Researcher: What surface does this nanobody cover on its target, a carrier domain-containing protein from Micromonospora?

The target sequence is: MTGLPEPTGLHEPVAAILRDEVLAAVLPGLDVQPTANLFESGADSLALIRLVNRANRVFEVEVDAAAFFQQPTSDVLTRLVVDQLQGGTGPGAAQ

The starting nanobody is: QVQLVESGGGMVQPGGSLRLSCAASGFTVGDKIMSWVRRAPGKGPEWVSTISPGVGTTYYADSVKGRFTISRDNAKNTLYLQMNSLKPEDTALYYCARLRRRGPGEPSRIYWGQGTQVTVSS

Backbone model:
Amino acid sequence: MTGLPEPTGLHEPVAAILRDEVLAAVLPGLDVQPTANLFESGADSLALIRLVNRANRVFEVEVDAAAFFQQPTSDVLTRLVVDQLQGGTGPGAAQ
Amino acid sequence: QVQLVESGGGMVQPGGSLRLSCAASGFTVGDKIMSWVRRAPGKGPEWVSTISPGVGTTYYADSVKGRFTISRDNAKNTLYLQMNSLKPEDTALYYCARLRRRGPGEPSRIYWGQGTQVTVSS
């Protein structure tokens, strides 16, 4: 059952799952806007690595940590996950 | 082999209810992020609802929130969508879907069933 175009609206459920299952687990009690820089909000480098590792486990994807560290916001992590799920041009995918 | 088979569609009047089912084989639905997606006439697919693995937290598009409920029965390996207060705008072909990452050398894919038609006549 392939051949359908990619669905619209995947950012919303991915962002919600990241909030509820990834951010809440790694950074409990941190309540920031999706555009807020997590370093500036108090996360350290280990926390950012743990966010990437947990997102990869939950979504079964391989987000590039270096790409996330360029602008470490939950919006960016959401986009990187959605790109992987939809076959985006992420690192390590040679097509 | 992964298969998804949707059923339970039909014709209903506005305000009516339907329950869609999605029988899955080749994997355990409770272990994966599972979604409902719909395709209205002349439009591309639109995300409707998602249930997370494990405890099963649920998520809904704004257009269906409060009216639709996603659930699953792990013993039957079946995903459900309870649709209440149906509107003509809900008329679409409804698919259950499993997202997965692309493996090395594989194209990206979303597993879909054949779809089940829901028609809400005004």

Modeller: It covers a proline-rich loop near the N-terminus, neighbouring helices with hydrophobic and acidic side chains, and a short acidic loop. Every structure and binding effect here comes from computed models of the complex, not from measurement. Numbering runs sequentially along each chain, without an antibody scheme.

Researcher: Is the Arg102→Thr variant predicted to strengthen or weaken binding?

Modeller: Neither; predicted binding stays about the same. In CDR3, Arg102 hydrogen-bonds to the target's Gly87 backbone and rests against Gln95. Threonine makes no lasting contact, but binder Pro107 and Ser108 gain contacts nearby, which may compensate. The start remains the working design.

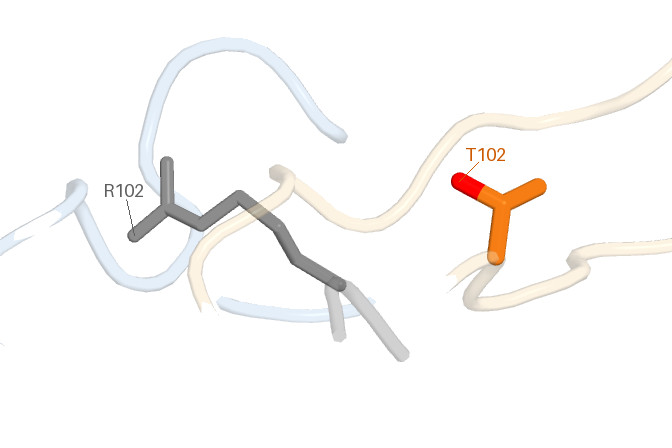
Arg102→Thr is shown with the old side chain gray and the new one orange; target residues, blue in close-ups, are too distant to appear here. Only one of the repeated predictions is pictured each time, with dashes for its possible hydrogen bonds; a bond that most other predictions lack is treated as absent in the text.

Researcher: Is Arg101→Pro + Ser108→Pro harmful or helpful to the complex?

Modeller: Roughly neutral in the prediction, so neither CDR3 swap is kept. Arg101 lies against target Val61 and forms a salt bridge with Glu62, whereas proline only grazes Glu60. Position 108 loses a marginal contact with target Gly87. The salt bridge appears dispensable here.

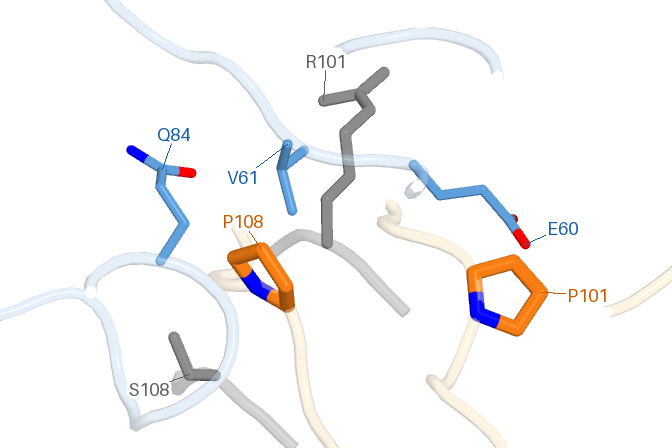
Arg101→Pro + Ser108→Pro is shown with target Glu60, Val61 and Gln84.

Researcher: I'm worried Lys32→His + Leu99→Val might wreck binding. Should I be?

Modeller: Binding is predicted to worsen, and the pair is dropped. Lys32 in CDR1 forms a salt bridge with target Glu60, and Leu99 in CDR3 meets target Leu10. Histidine is mostly uncharged and valine is shorter, so either could matter, but the variant has no reliable pose to inspect.

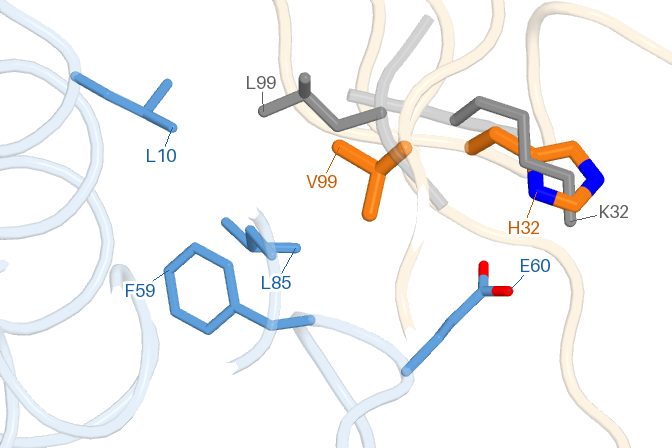
Lys32→His + Leu99→Val is shown with target Leu10, Phe59, Glu60 and Leu85.

Researcher: Would you expect Thr50→His + Ser108→Asn to help the binder engage?

Modeller: No, it is predicted to hinder engagement severely. Thr50 in CDR2 brushes target Pro13 and Ile17, and Ser108 brushes target Gly87. Histidine might crowd that helix, but the variant cannot be placed with confidence, and neither swap can be blamed alone.

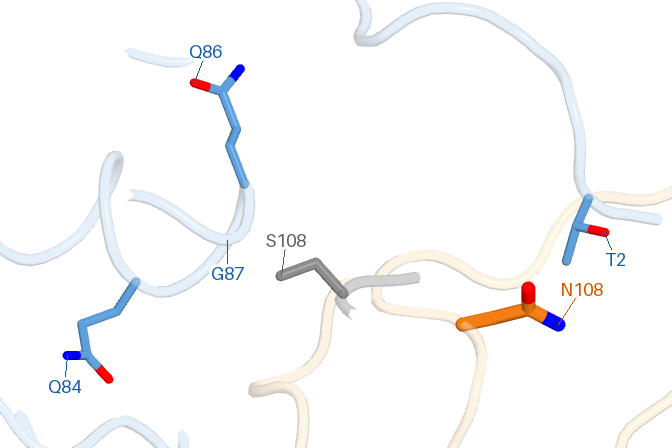
Ser108→Asn is overlaid on the earlier pose, with target Thr2, Gln84, Gln86 and Gly87.

Researcher: What would you expect Arg100→Gly to do to binding strength, if anything?

Modeller: The prediction is much stronger binding, and this becomes the working design. Neither residue makes more than glancing contact from this CDR3 position, but the pose shifts. Binder Arg101 gains a backbone hydrogen bond to target Glu60, while binder Ser108 bonds to the target's Phe59 backbone and leans on Glu60. Framework Pro45 loses its contacts with target Pro7 and Thr8. Glycine's small size and flexibility probably let its neighbours settle against the acidic loop.

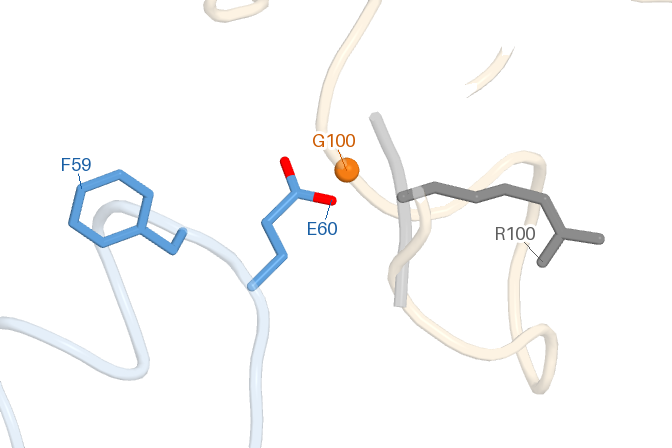
Arg100→Gly is shown with target Phe59 and Glu60.

Researcher: Is Thr57→Leu + Gly100→Leu predicted to strengthen or weaken binding?

Modeller: It is predicted to weaken it greatly, so the working design stands. Leu57 in CDR2 presses on target Glu21, a poor partner for a hydrocarbon. The pose moves, restoring framework hydrogen bonds to target Thr8 but costing binder Ser108 and Arg109 their bonds to the target backbone. Bulk at 100 may displace CDR3, though either swap could contribute.

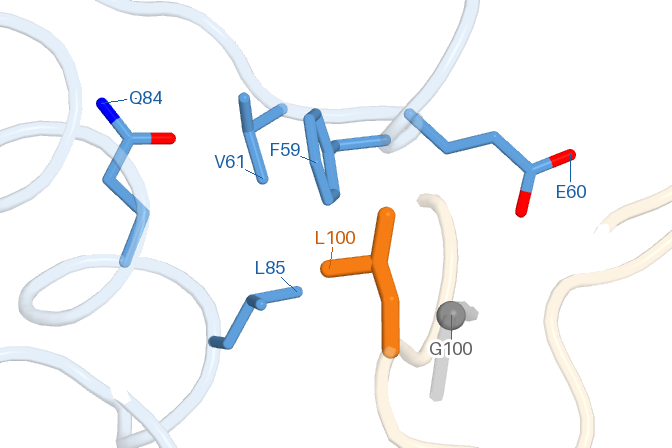
Gly100→Leu is shown with target Phe59, Glu60, Val61, Gln84 and Leu85.

Researcher: Is Arg109→Asp harmful or helpful?

Modeller: Harmful, as modelled, and it is not kept. Arg109 in CDR3 hydrogen-bonds to the target's Gln84 backbone and lies against Gly87; aspartate only skims Leu85. The lost contacts need not be the cause, since adding negative charge against an acidic target may itself be unfavorable.

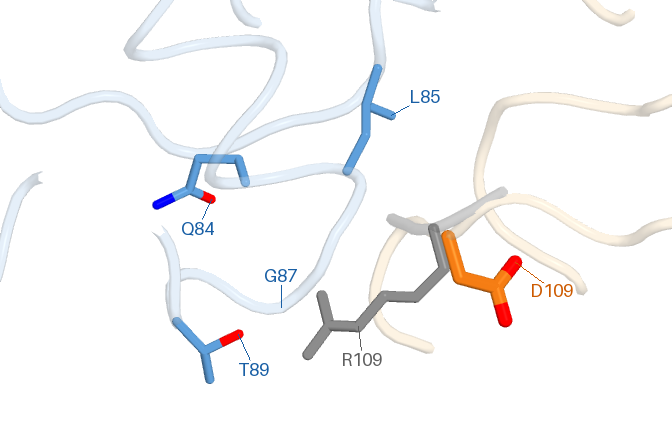
Arg109→Asp is shown with target Gln84, Leu85, Gly87 and Thr89.

Researcher: Should I worry about Ile33→Phe?

Modeller: Yes, predicted binding is far worse. Ile33 in CDR1 sits against target Ile17 and Phe59. Phenylalanine keeps Ile17 but meets Val58 in place of Phe59, the pose shifts, and binder Ser52 loses its hydrogen bond to target Glu21. The ring seems too large for this hydrophobic patch.

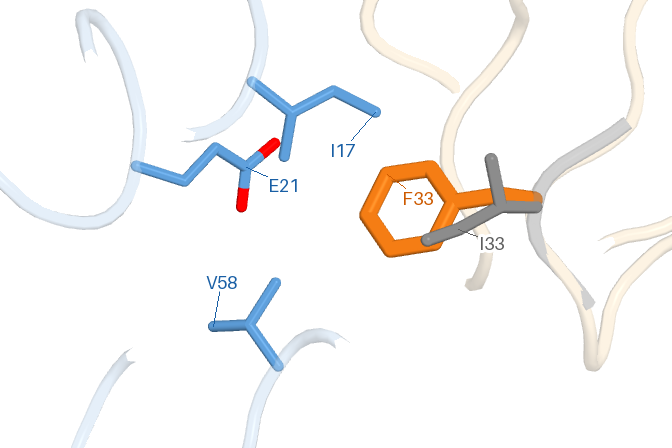
Ile33→Phe is shown with target Ile17, Glu21 and Val58.

Researcher: Would you expect Arg109→Gly to help engagement?

Modeller: Yes, it is predicted to help, and it joins the working design. Glycine gives up arginine's contacts with target Gln84 and Gly87, only brushing Leu85 and Gly88. Framework Val37 and Pro45 regain target Pro7, and Pro45 recovers its backbone bond with Thr8, although binder Tyr59 and Ser108 lose some contacts. A more flexible CDR3 may let the framework seat better on the proline-rich loop.

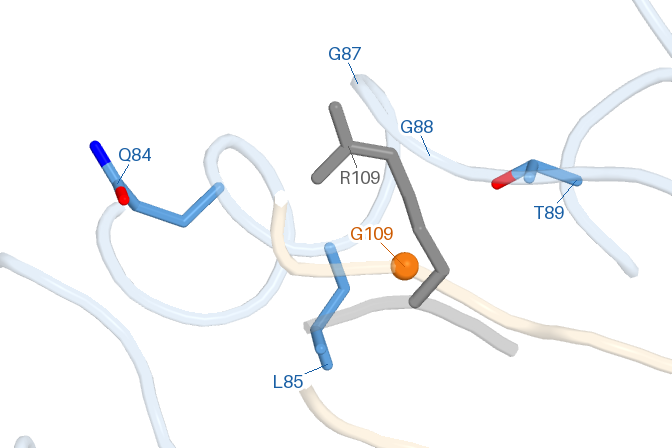
Arg109→Gly is shown with target Gln84, Leu85, Gly87, Gly88 and Thr89.

Researcher: What would you expect from Arg101→Asn?

Modeller: Weaker predicted binding, so arginine stays. Asparagine keeps the backbone hydrogen bond to target Glu60 and rests against that residue, but the Glu62 salt bridge goes and the pose shifts. The earlier double proline variant lost that bridge without penalty, so charge alone is a doubtful explanation.

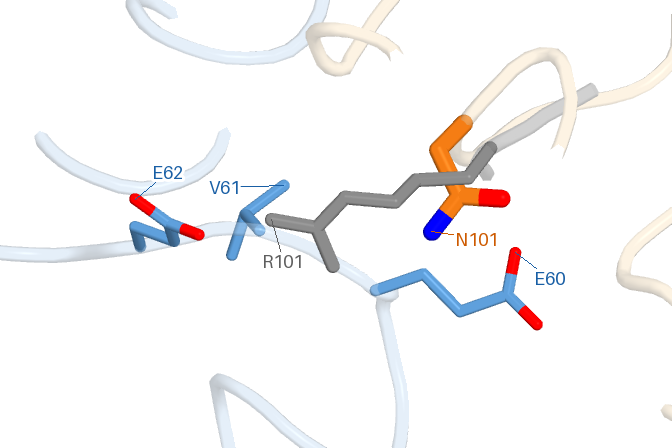
Arg101→Asn is shown with target Glu60, Val61 and Glu62.

Researcher: Is Ser108→Arg predicted to strengthen or weaken binding?

Modeller: It is predicted to weaken it sharply. Ser108 now hydrogen-bonds to the target's Glu60 backbone. Arginine finds no stable partner, binder Arg101 loses its bonds to target Glu60 and Glu62, and binder Ile110 leaves target Leu10. Despite the nearby acids, a long cationic side chain apparently fits poorly here.

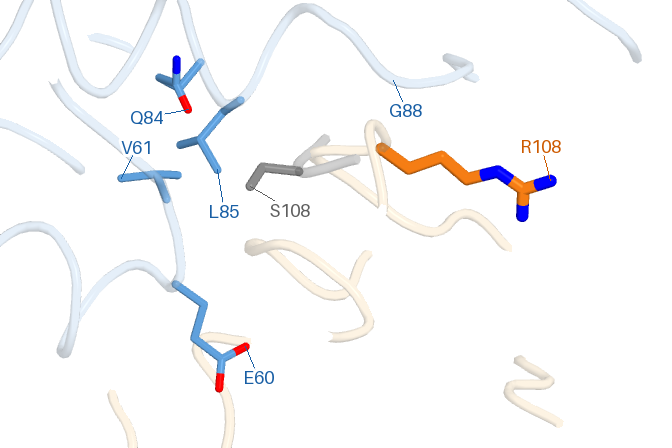
Ser108→Arg is shown with target Glu60, Val61, Gln84, Leu85 and Gly88.

Researcher: Is Ile110→Leu harmful or helpful to the complex?

Modeller: Neither; it is computed to be roughly neutral, and isoleucine stays. Both residues reach target Pro7 and Leu10 from CDR3, as suits their similar size and hydrophobicity. Leucine adds a backbone hydrogen bond with target Thr89, and binder Leu99 and Ser108 gain contacts too, without any clear benefit.

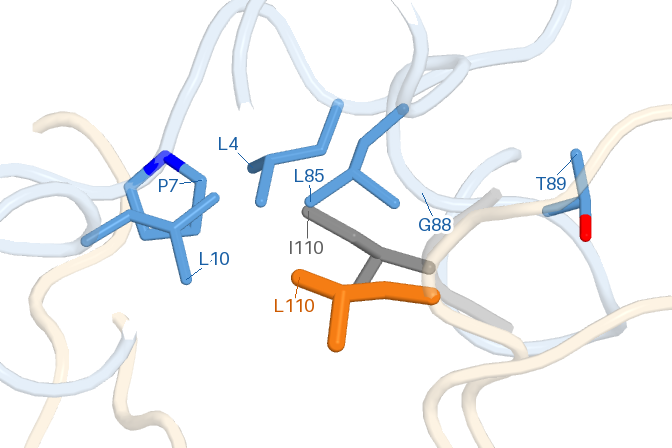
Ile110→Leu is shown with target Leu4, Pro7, Leu10, Leu85, Gly88 and Thr89.

Researcher: Should I worry about Gly100→Leu on its own?

Modeller: Yes, binding is predicted to worsen. Leucine only grazes target Gln84 and Leu85. In the shifted pose, binder Leu99 reaches target Leu10, but binder Arg101 and Ser108 lose their hydrogen bonds to target Glu60. This supports the idea that glycine works by letting its neighbours approach.

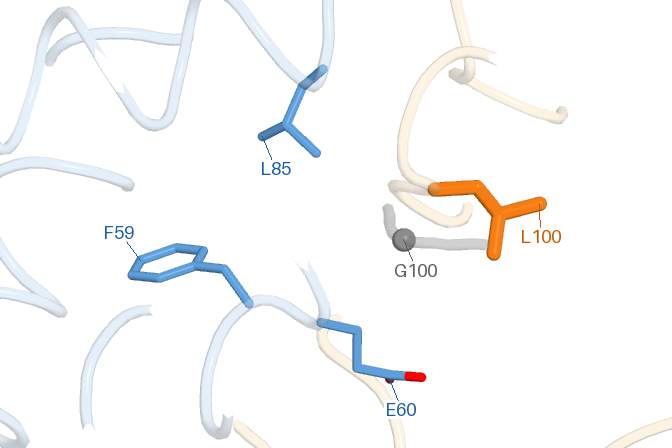
Gly100→Leu is shown with target Phe59, Glu60 and Leu85.

Researcher: Would you expect Ile110→Arg to help the binder engage?

Modeller: No, it is expected to hinder engagement badly. Isoleucine's contacts with target Pro7 and Leu10 vanish, and arginine holds nothing in their place. The binder moves, with its Pro45, Thr50 and Leu99 losing target Pro5, Pro13 and Leu85 respectively. This nonpolar patch probably cannot accommodate a long, charged side chain.

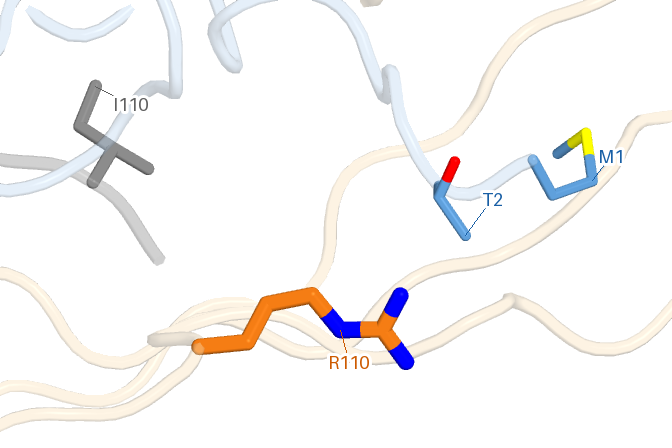
Ile110→Arg is shown with target Met1 and Thr2.

Researcher: What would Arg101→Pro alone do to binding, if anything?

Modeller: Probably nothing, by the prediction, so the working design is unchanged. Proline loses both the backbone hydrogen bond to target Glu60 and the salt bridge with Glu62, and simply nestles against Glu60. Its rigidity may hold a useful loop shape that asparagine cannot, but the contacts do not explain the difference.

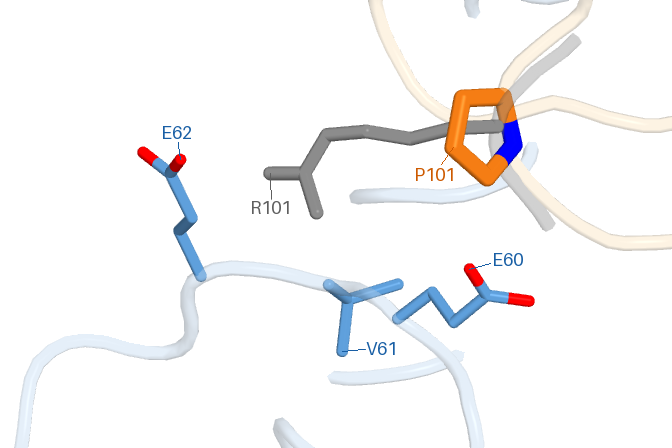
Arg101→Pro is shown with target Glu60, Val61 and Glu62.

Researcher: Is Tyr59→His predicted to strengthen or weaken binding?

Modeller: It is predicted to weaken it. Tyr59 in CDR2 lies across target Ala16 and Ile17 and hydrogen-bonds to Asp20. Histidine retains only Ala16. The smaller ring seems unable to cover the helix's hydrophobic face while reaching its acidic edge.

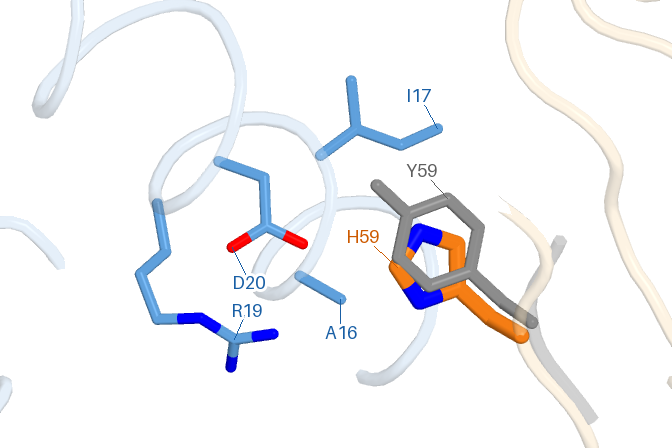
Tyr59→His is shown with target Ala16, Ile17, Arg19 and Asp20.

Researcher: Is Ile33→Trp harmful or helpful?

Modeller: Very harmful, in the prediction. Isoleucine now touches target Ile17, Val58 and Phe59. Tryptophan adds a hydrogen bond to the Val58 backbone but loses Phe59, while binder Thr50, Ser52 and Leu99 also lose contacts. As with phenylalanine, extra bulk probably holds the surrounding surfaces apart.

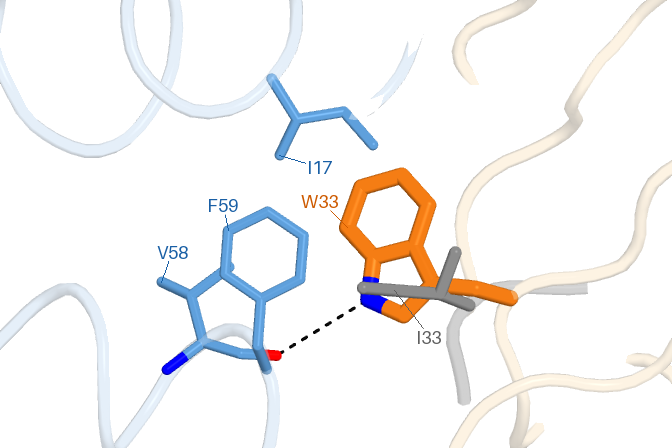
Ile33→Trp is shown with target Ile17, Val58 and Phe59.

Researcher: I'm worried about Ser108→Leu. Should I be?

Modeller: Yes, predicted binding falls steeply. Leucine makes contact with target Val61 and Gln84 but gives up the hydrogen bond to the Glu60 backbone. Together with the arginine result, this suggests that the present pose needs a small polar side chain here.

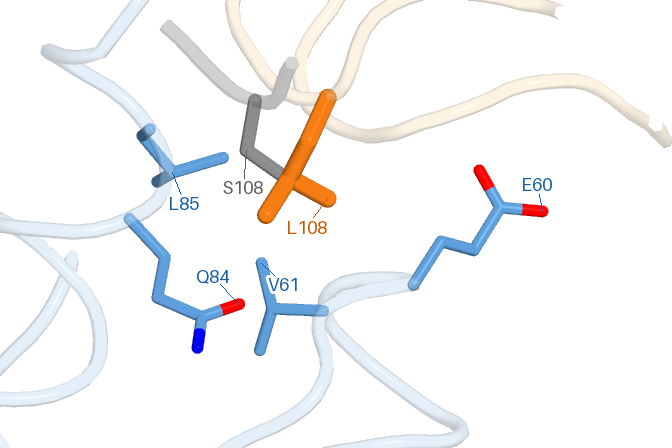
Ser108→Leu is shown with target Glu60, Val61, Gln84 and Leu85.

Researcher: Would you expect Pro53→Ala + Thr57→Asn to help engagement?

Modeller: Yes, it is predicted to help, and both CDR2 swaps enter the working design. Thr57 only brushes target Glu21, whereas asparagine hydrogen-bonds to it. Ala53 just reaches Glu21 where proline has no lasting contact, and binder Ser52 settles against target Ile17. The new bond, a freer backbone or both could be responsible.

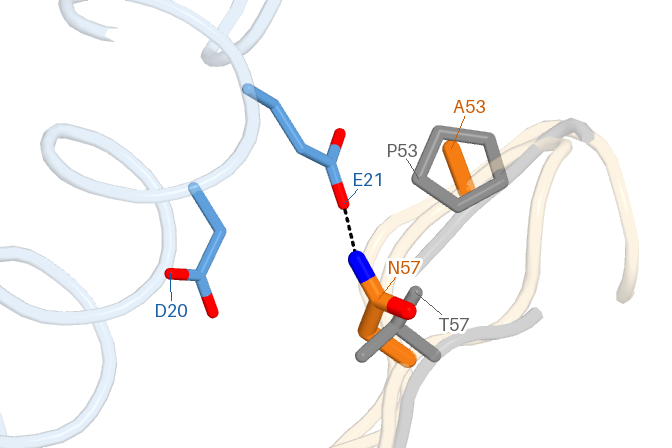
Pro53→Ala + Thr57→Asn is shown with target Asp20 and Glu21.

Researcher: Which design ranks highest overall?

Modeller: The one carrying Pro53→Ala + Thr57→Asn + Arg100→Gly + Arg109→Gly. It is predicted to bind far better than the start, with a confidently modelled interface.

Its sequence is: QVQLVESGGGMVQPGGSLRLSCAASGFTVGDKIMSWVRRAPGKGPEWVSTISAGVGNTYYADSVKGRFTISRDNAKNTLYLQMNSLKPEDTALYYCARLGRRGPGEPSGIYWGQGTQVTVSS

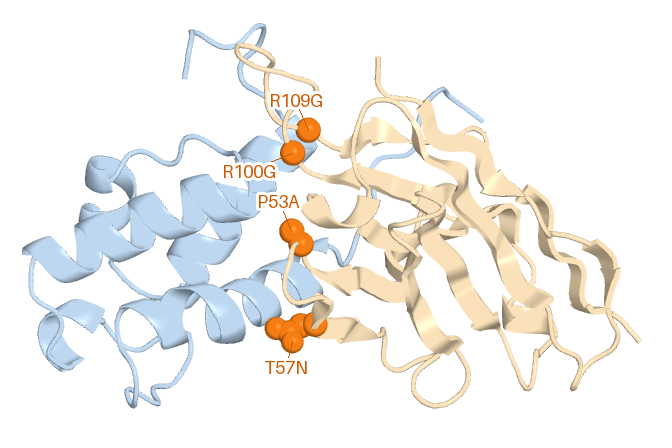
The whole final complex is shown with the target pale blue, the binder pale orange and the side chains that differ from the start as orange spheres.

Researcher: What does this target want from a binder?

Modeller: The predictions favor closely fitted hydrophobic side chains: binder Ile33 against target Ile17 and Phe59, and isoleucine or leucine at 110 against target Pro7 and Leu10. Framework Val37, Pro45, Trp47 and Trp112 hold the proline-rich loop, though no variant tests them.

Along the acidic helix, they favor hydrogen-bond donors, with binder Tyr59 reaching target Asp20, and binder Ser52 and Asn57 reaching target Glu21; Asn57 is supported only together with Ala53. At the acidic loop, binder Lys32 and Ser108 engage target Glu60, and position 101 accepts arginine or proline. Glycine is favored at binder positions 100 and 109, probably because it lets other residues seat well.

The predictions argue against large aromatics at binder position 33, histidine at 59, bulky residues at 100 or 108, asparagine at 101, aspartate at 109 and arginine at 110. Although the target is acidic, they favor a good local fit over simply adding positive charge.